# Reading an antibody interface on a dioxygenase

A methionine on a helix of the target sits at the centre of this site, its flexible, nonpolar side chain surrounded by the antibody's heavy-chain loops. The target is an aromatic-ring-hydroxylating dioxygenase from Gammaproteobacteria bacterium BRH_c0, and the binder is an antibody Fv.

Target sequence: MTNLAVEKPDNLAPHTDRIAVGSPLYNQIVEHLYDEAALLDNLDLRTWQKSFTDDILYQAPVQITGRKSERLPKKRQMMHLFENYFSMEMRIHKVHDTAVCWAEEPRSRTRRLITNIRAWKTETENELSVVSYFLIPRNRFESNEYQILSGERQDRFRLIDGELKLARRNIILDMSVLSMPNLAIFL

Starting design: VH: QVQLVQSGSEVKKPGASVKVSCKASGYTFTYNVMSWVRQAPGQGLEWMGWIYDFLDYEKYGNNLQGRVTVTTDTSTATAYMEVRSLTSDDTAVYYCARDTNPYYPPNLGVWGQGTLVTVSS VL: DVVMTQSPLSLPVTLGQPASISCRSSQSDEERKYPRALNWFQQRPGQSPRRLIYKTSKRDSGVPDRFSGSGSGTTFTLKISRVEAEDVGIYYCMQGFNLPYTFGQGTKVEIK

Backbone model:
């Protein structure tokens, strides 16, 4: 059994006011997301991890859609890959071990494009809701494969001492990809 | 509440292998690091390695590299440590240990009862 | 490998008196991935080790408040403010600063 439900998602505070495009806070959010994309593309995962809250939940649900003839009243359409601070740290460690070995093998290159950024305040003080789309061209050397990943991120950030910290990230992929846990890639 | 129960003592000849088990209860096995520590008679403690079941990801101490393999069986919540090519220097009590809550670096909050492995010619 | 050097290796104490054990790291603060990951364990005769202190100064649950940990730079200290008969045993520090993790040699505490 490889059930990944280390922590269940909690109830998230509802949105309140929209954060206007071009406002100082909106621009801070955009800068943060762009800097994050650069960190991830350069595999500077330790710097990225400094922007987590201690209670981060990082979720990449893998949706399994049954055929109409196979549907049950209770759907089995989602398998959840829940990561907390500890499990993210362990995955980061493993990625870095693999990257050290890459001196003898080619590695993938990514170019994260983060776009369509919308943001709201929430009923929780100092917590912001941010939704973004991603498009990630990926060149995989060992397989001579060119891959494009796309989807949506549903984020909660906390503003702590003037800095944005990632508290929640829920990832919706445009395709069902069961190999996501096997990829050395964070979204 | 958290309990680690290890397999019984073993006597082995030089050149043989030993596989010690450590069954976890009372918590989620998959999302925690299990460490192995040994103690030769009258000696101090030596960290041998750890395994993180969720990612099938392990690290080892330098003194035993190549002779030690740590594994898990998720369905039974059991960790294993195998030491190959035993010598008399491997005579020790072998402990499994982990934290009550997932924690990195592991700080070994819960210990098994120990398994004595005696290597004698 | 980071070497942890404990001092003293043998510590006879009088009941009710304080005791102090030090553990010195061969690795400087700047080289540590996790600079506060220093743990203390007690091993009573015939028993498995028991964690007393983690993250340099955090006392484990159920550990009496007469035990305290501190440290900075290369030196870390476990103190027992008033030694009781049940405190007899061997005390080990363990560093989690960097892999591979290492223990000190142990300090045997015994009643005079």
């Amino acid at each position: 059994m490889t059930n990944l439900a280390v922590e269940k998602p909690d109830n998230l505070a509802p949105h309140t006011d929209r954060i206007a495009v071009g406002s100082p806070l909106y621009n801070q959010i955009v800068e943060h997301l762009y800097d994050e994309a650069a960190l991830l593309d350069n595999l500077d995962l330790r710097t990225w991890q400094k922007s987590f809250t201690d209670d981060i939940l990082y979720q990449a649900p893998v949706q399994i859609t049954g055929r109409k003839s196979e549907r049950l009243p209770k759907k089995r359409q989602m398998m959840h890959l829940f990561e907390n601070y500890f499990s993210m740290e362990m995955r980061i460690h493993k990625v870095h071990d693999t990257a050290v070995c890459w001196a003898e093998e080619p590695r993938s290159r990514t170019r994260r494009l983060i776009t369509n950024i919308r943001a709201w305040k929430t009923e929780t003080e100092n917590e912001l809701s941010v939704v973004s789309y991603f498009l990630i061209p990926r060149n995989r050397f060992e397989s001579n494969e060119y891959q494009i990943l796309s989807g949506e991120r549903q984020d909660r950030f906390r503003l702590i001492d003037g800095e944005l910290k990632l508290a929640r990230r829920n990832i919706i992929l445009d395709m069902s990809v069961l190999s996501m846990p096997n990829l050395a890639i964070f979204l | 509440q958290v309990q680690l129960v290890q397999s019984g003592s073993e006597v082995k000849k030089p050149g043989a292998s030993v596989k010690v088990s450590c069954k976890a209860s009372g918590y989620t096995f998959t999302y925690n690091v299990m460490s192995w520590v040994r103690q030769a008679p009258g000696q101090g403690l030596e960290w041998m390695g750890w395994i993180y079941d969720f990612l099938d990801y392990e690290k080892y101490g330098n003194n035993l590299q190549g002779r030690v393999t740590v594994t898990t069986d998720t369905s039974t919540a059991t960790a294993y440590m195998e030491v190959r090519s035993l010598t008399s220097d491997d005579t020790a009590v072998y402990y499994c240990a982990r934290d009550t809550n997932p924690y990195y670096p592991p700080n070994l909050g819960v210990w098994g009862q120990g398994t004595l492995v005696t290597v004698s010619s | 490998d980071v070497v942890m050097t404990q001092s003293p290796l043998s510590l006879p104490v009088t009941l009710g008196q304080p005791a102090s054990i030090s553990c010195r790291s061969s690795q400087s603060d700047e080289e540590r991935k996790y600079p506060r990951a220093l743990n203390w364990f007690q091993q009573r005769p015939g028993q498995s080790p028991r964690r007393l202190i983690y993250k340099t100064s955090k006392r484990d649950s159920g550990v009496p408040d007469r035990f305290s940990g501190s440290g900075s730079g290369t030196t870390f200290t476990l103190k027992i403010s008033r030694v009781e008969a049940e405190d007899v045993g061997i005390y080990y520090c363990m560093q989690g600063f960097n892999l591979p993790y290492t223990f000190g040699q142990g300090t045997k505490v015994e009643i005079k």

Every structure here is a computed model, and every binding outcome is a prediction drawn from such models. Binder residues carry H: or L: for the heavy or light chain, numbered sequentially along each chain; residues without a prefix belong to the target.

The methionine is Met90, flanked on its helical face by Phe86, His93, Lys94 and Asp97. Each mutant is built on, and compared with, the best design so far, called the reference. Its edits are kept only if it becomes the new reference.

## The helical face around His93

The predicted affinity of L:Y34F comes out far behind that of the starting design. In CDR-L1, L:Tyr34 packs against Glu89 and His93 and hydrogen-bonds to both, whereas the mutant cannot be placed reliably on the target. Phenylalanine lacks only the hydroxyl, so those hydrogen bonds probably matter a great deal.

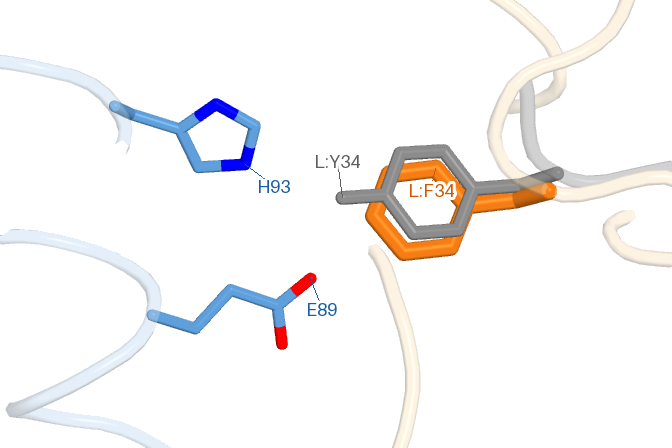
L:Y34F beside Glu89 and His93, overlaid on the earlier pose, with the old side chain gray, the new one orange and target residues blue. Each close-up shows one of several predicted models, with close polar atoms joined by dashes; the text counts only contacts that most of the models share.

H:Y57R likely makes the binder much looser than the reference. H:Tyr57, in CDR-H2, lies across Met90, His93, Lys94 and Asp97, hydrogen-bonding to Asp97 and the His93 backbone. Arginine could in principle pair with Asp97, but no dependable pose emerges. The patch seems to suit a flat ring with a polar tip.

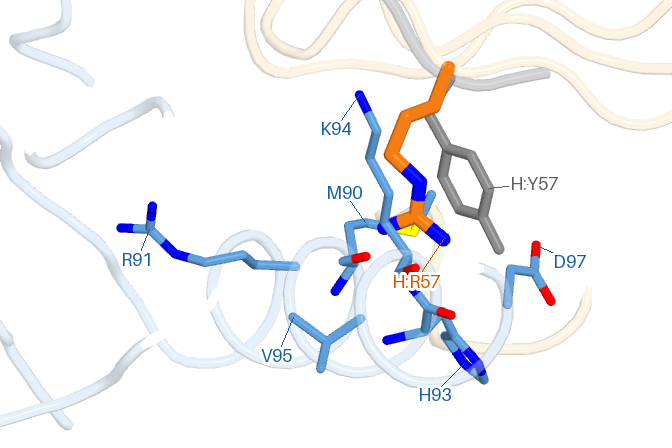
H:Y57R overlaid on the earlier pose, near Met90, His93, Lys94 and Asp97.

## CDR-H2 and the neighbouring strand

The H:F54K mutant is predicted to bind more strongly than the reference. H:Phe54 rests against Leu4 and Leu81; the lysine instead forms a salt bridge with Glu83 and a hydrogen bond to the Phe82 backbone. A strand offering an acid and free backbone partners plausibly suits an amine better than a ring. This mutant becomes the reference.

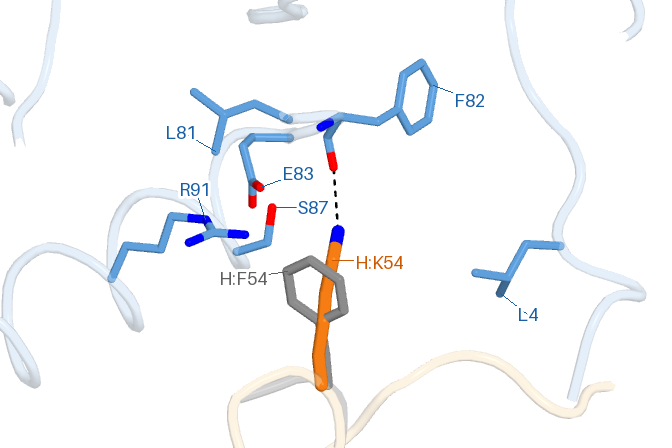
H:F54K with Leu4, Leu81, Phe82 and Glu83.

## The aromatic ring around Met90

Following H:Y104T, the binder is expected to hold the target far less tightly. H:Tyr104, in CDR-H3, covers Phe86, Glu89, Met90 and His93. The mutant has no trustworthy pose, and a short, branched threonine probably cannot span that surface.

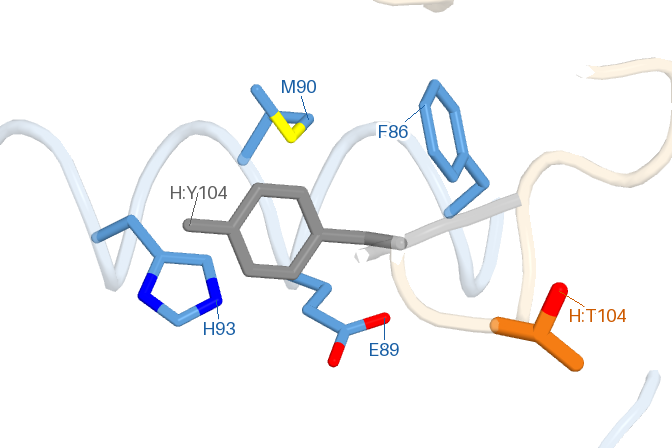
H:Y104T overlaid on the earlier pose, facing Phe86, Glu89, Met90 and His93.

Consider H:L55W/H:Y103N/L:Y34F. Relative to the reference, predicted affinity is sharply lowered. H:Leu55 contacts Met90, Arg91 and Lys94; tryptophan trades Lys94 for Glu83 and Ser87. H:Asn103 grazes Asn84 where the tyrosine grazed Phe86. The binder shifts, and L:Phe34 lies against Asp54 and Tyr85, without the bonds to Glu89 and His93. L:Y34F is damaging alone, so this result says little about its companions.

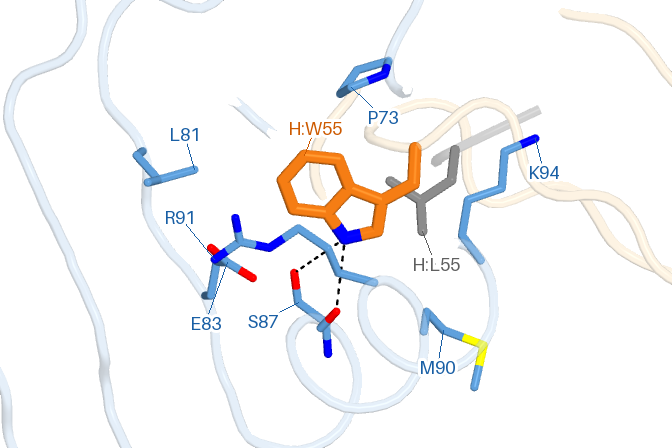
H:L55W among Glu83, Ser87, Met90, Arg91 and Lys94.

Set against the reference, the computed affinity of H:Y104H falls far behind. Histidine keeps an aromatic ring where H:Tyr104 meets Met90 and its neighbours, yet the model cannot settle on a complex. Together with threonine, this suggests that the position needs tyrosine's size or broad nonpolar face.

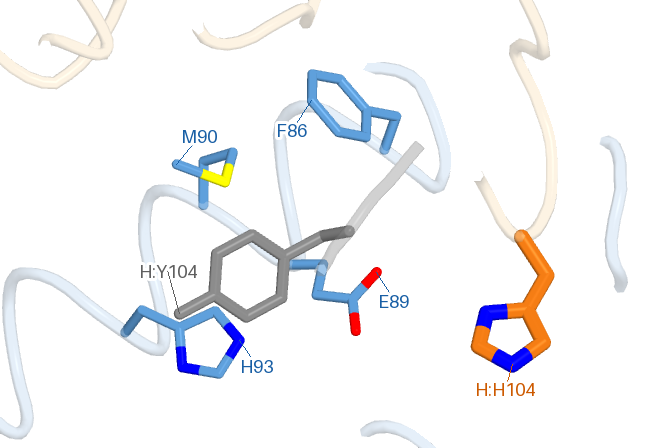
H:Y104H overlaid on the earlier pose, with Phe86, Glu89, Met90 and His93.

H:Y31K/H:Y57H/L:Y34N likely yields a much looser binder than the reference, and its placement is uncertain. H:Tyr31, in CDR-H1, only brushes Met1 and Phe86, but the other tyrosines hydrogen-bond to the helix. Their shorter replacements may not reach those partners, though the edits cannot be judged separately.

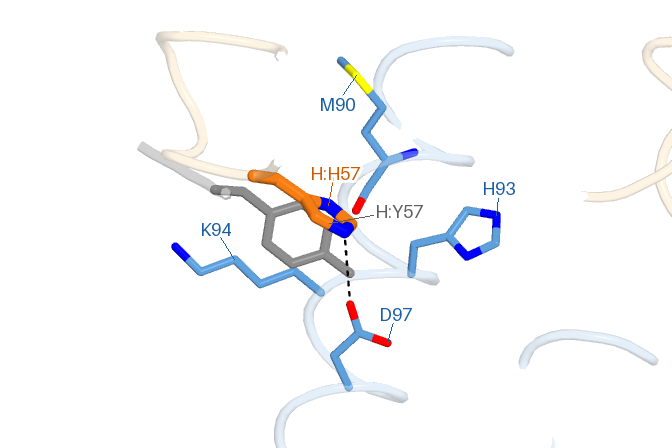
H:Y57H near Met90, His93, Lys94 and Asp97.

## Between helix and strand

The H:Y31D/H:L55W/L:K33R mutant binds more strongly than the reference in the prediction. H:Trp55 keeps leucine's packing on Met90 and Arg91 and its backbone hydrogen bond to Lys94. It also reaches Leu81, Glu83 and Leu183 and bonds to the Ser87 backbone. L:Arg33 adds a hydrogen bond to His93 while remaining, like the lysine, near the positive Arg46. H:Asp31 merely skims Phe86, and H:Tyr57 loses its bond to the His93 backbone. The indole's wider coverage is an appealing explanation, but it is not isolated. All three edits pass into the new reference.

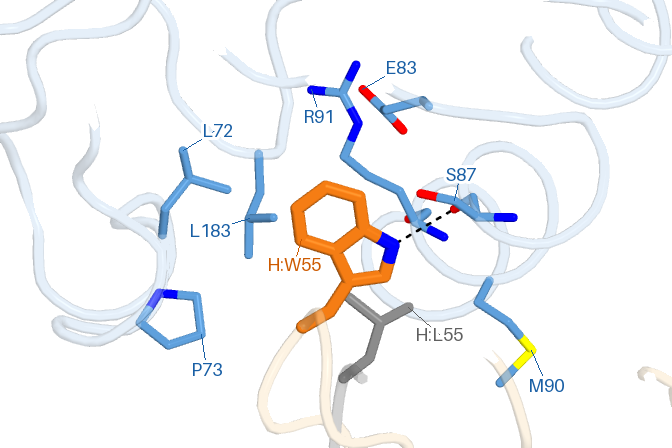
H:L55W with Glu83, Ser87, Met90, Arg91 and Leu183.

After H:D31L/H:V33L/H:W55D, the binder is expected to bind far less tightly, and no credible pose is found. H:Asp31 is peripheral, while H:Val33 sits against Phe86, where leucine may fit poorly. Aspartate at H:55 removes the large ring and puts a negative charge where it lay against Glu83. That is a plausible cause, though not a separable one.

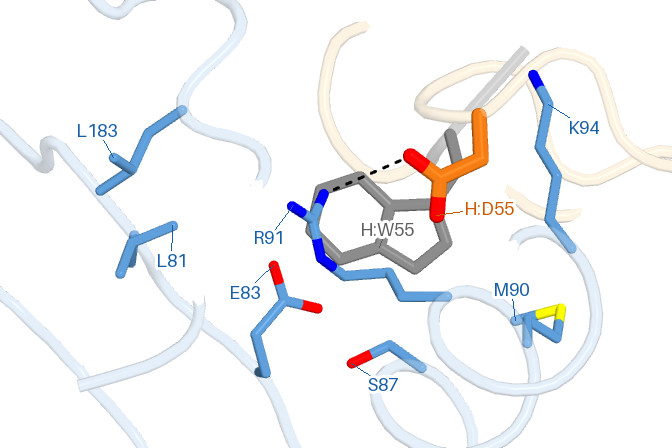
H:W55D near Leu81, Glu83, Ser87, Met90 and Arg91.

## The rim and its links to the core

Take H:Y103N/L:E30K/L:R32S. Predicted affinity is raised relative to the reference. H:103 only grazes Phe86 before and after, and neither light-chain position holds a lasting contact. Elsewhere, H:Tyr52 gains packing on Ser87 while H:Lys54 loses a hydrogen bond to it. The contacts do not explain the gain. This mutant becomes the reference.

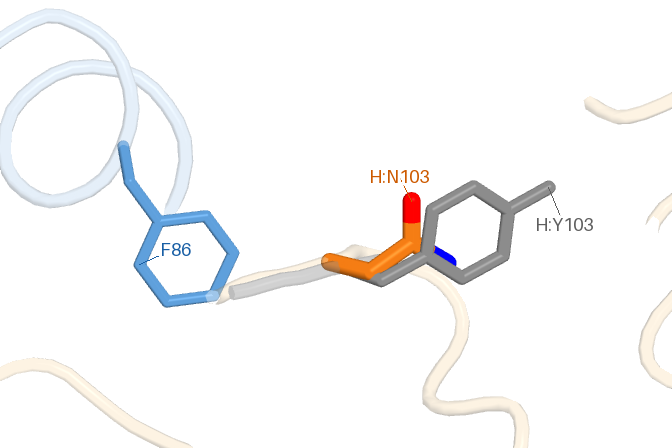
H:Y103N beside Phe86.

The modelled affinity of H:D31G/H:Y57F/H:Y104M comes out far behind the reference's. H:31 stays marginal. H:Phe57 retains packing on Met90, His93 and Lys94 but loses Asp97, having no hydroxyl to offer. H:Met104 meets Phe86, Glu89 and Met90 but gives up His93. The binder moves, pulling H:Trp55 off Leu81 and Glu83. Either tyrosine's loss could contribute.

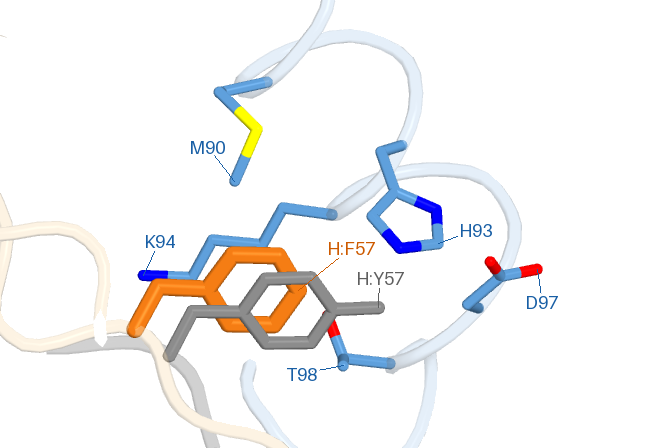
H:Y57F against Met90, His93, Lys94 and Asp97.

H:N32Y/H:M34I/L:K58N probably leaves the binder much looser than the reference. H:Asn32 just brushes Phe86, H:Tyr32 has no persistent contact, and the other positions have none before or after. Yet the pose changes: H:Tyr52 leaves Phe86 and H:Trp55 leaves Leu81, while H:Lys54 pairs with Glu83 and H:Asn103 bonds to Asn84. The effect may be indirect, through the shape of CDR-H1.

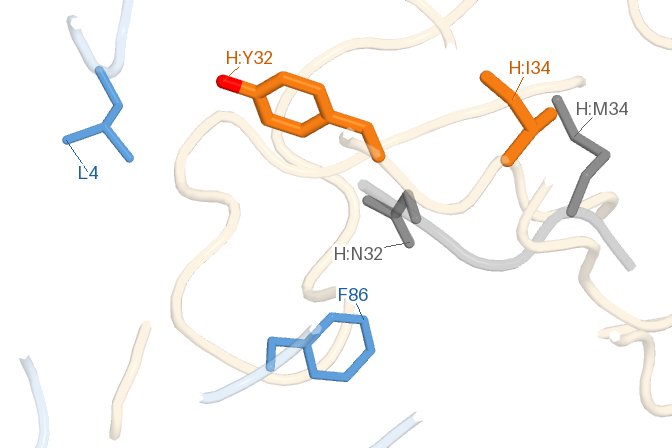
H:N32Y and H:M34I, with Leu4 and Phe86.

The H:N32Y/L:Y34F/L:N98E mutant is predicted to bind far less strongly than the reference, with no reliable placement. H:Asn32 is at the margin, and L:Asn98, in CDR-L3, makes no regular contact. Removing the hydroxyl that links L:Tyr34 to His93 could be enough, given that edit's effect alone.

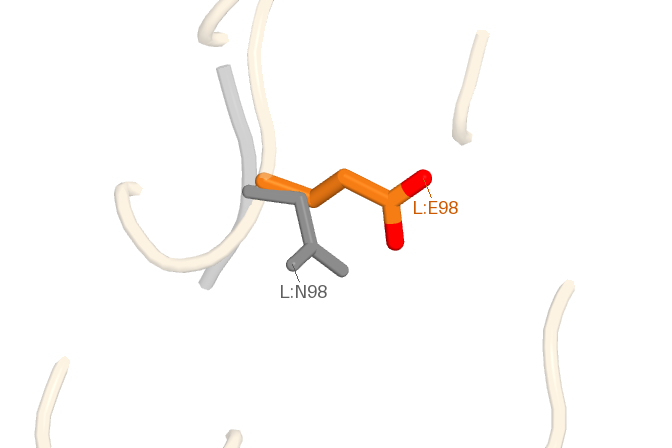
L:N98E overlaid on the earlier pose, with no target residue close enough to draw.

With H:N32G/H:V33I/H:Y52W, the binder is expected to grip far less tightly, and its position is unresolved. H:Val33 and H:Tyr52 both press on Phe86 and Met90, the tyrosine also on Ser87. Enlarging both may crowd this surface, and glycine at H:32 may loosen the loop; no single edit can be blamed.

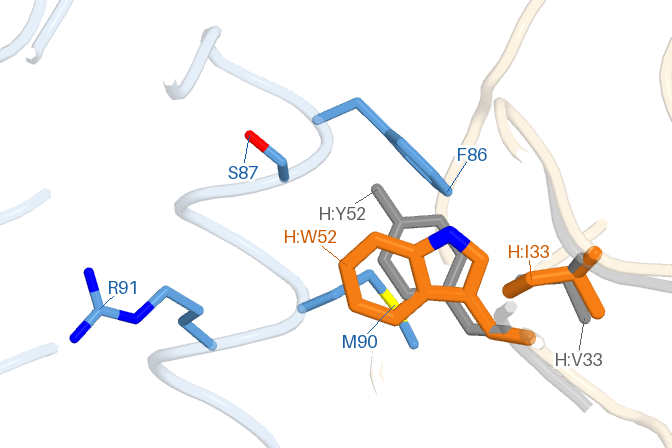
H:Y52W and H:V33I near Phe86, Ser87, Met90 and Arg91.

## What this target asks of a binder

The best design carries H:Y31D/H:F54K/H:L55W/H:Y103N/L:E30K/L:R32S/L:K33R. It is predicted to bind far more strongly than the start, through a confidently modelled interface.

Final design: VH: QVQLVQSGSEVKKPGASVKVSCKASGYTFTDNVMSWVRQAPGQGLEWMGWIYDKWDYEKYGNNLQGRVTVTTDTSTATAYMEVRSLTSDDTAVYYCARDTNPNYPPNLGVWGQGTLVTVSS VL: DVVMTQSPLSLPVTLGQPASISCRSSQSDKESRYPRALNWFQQRPGQSPRRLIYKTSKRDSGVPDRFSGSGSGTTFTLKISRVEAEDVGIYYCMQGFNLPYTFGQGTKVEIK

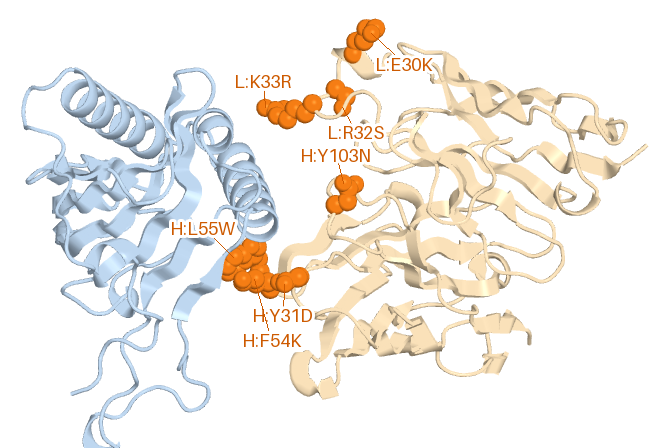
The whole final complex, with the target pale blue, the binder pale orange and side chains that differ from the start as orange spheres.

The predictions favor a largely aromatic enclosure for Met90, built from H:Trp50, H:Tyr52, H:Trp55, H:Tyr57 and H:Tyr104, with compact H:Val33 and H:Pro102 against Phe86. Single edits support tyrosine at L:34, whose hydroxyl bonds to His93, and at H:57 and H:104. Asp97 accepts a hydrogen bond from H:Tyr57 and pairs with H:Lys59.

Toward the strand, they favor lysine over phenylalanine at H:54. Its bond to the Phe82 backbone is present in the final model, although its Glu83 salt bridge is not. Tryptophan at H:55 fits well, but is supported only in combination.

The predictions argue against removing the L:34 hydroxyl or shrinking H:104, and against arginine at H:57. Less directly, they discourage an acid at H:55, added bulk at H:33 and H:52, and replacing H:Asn32, even though it hardly meets the target.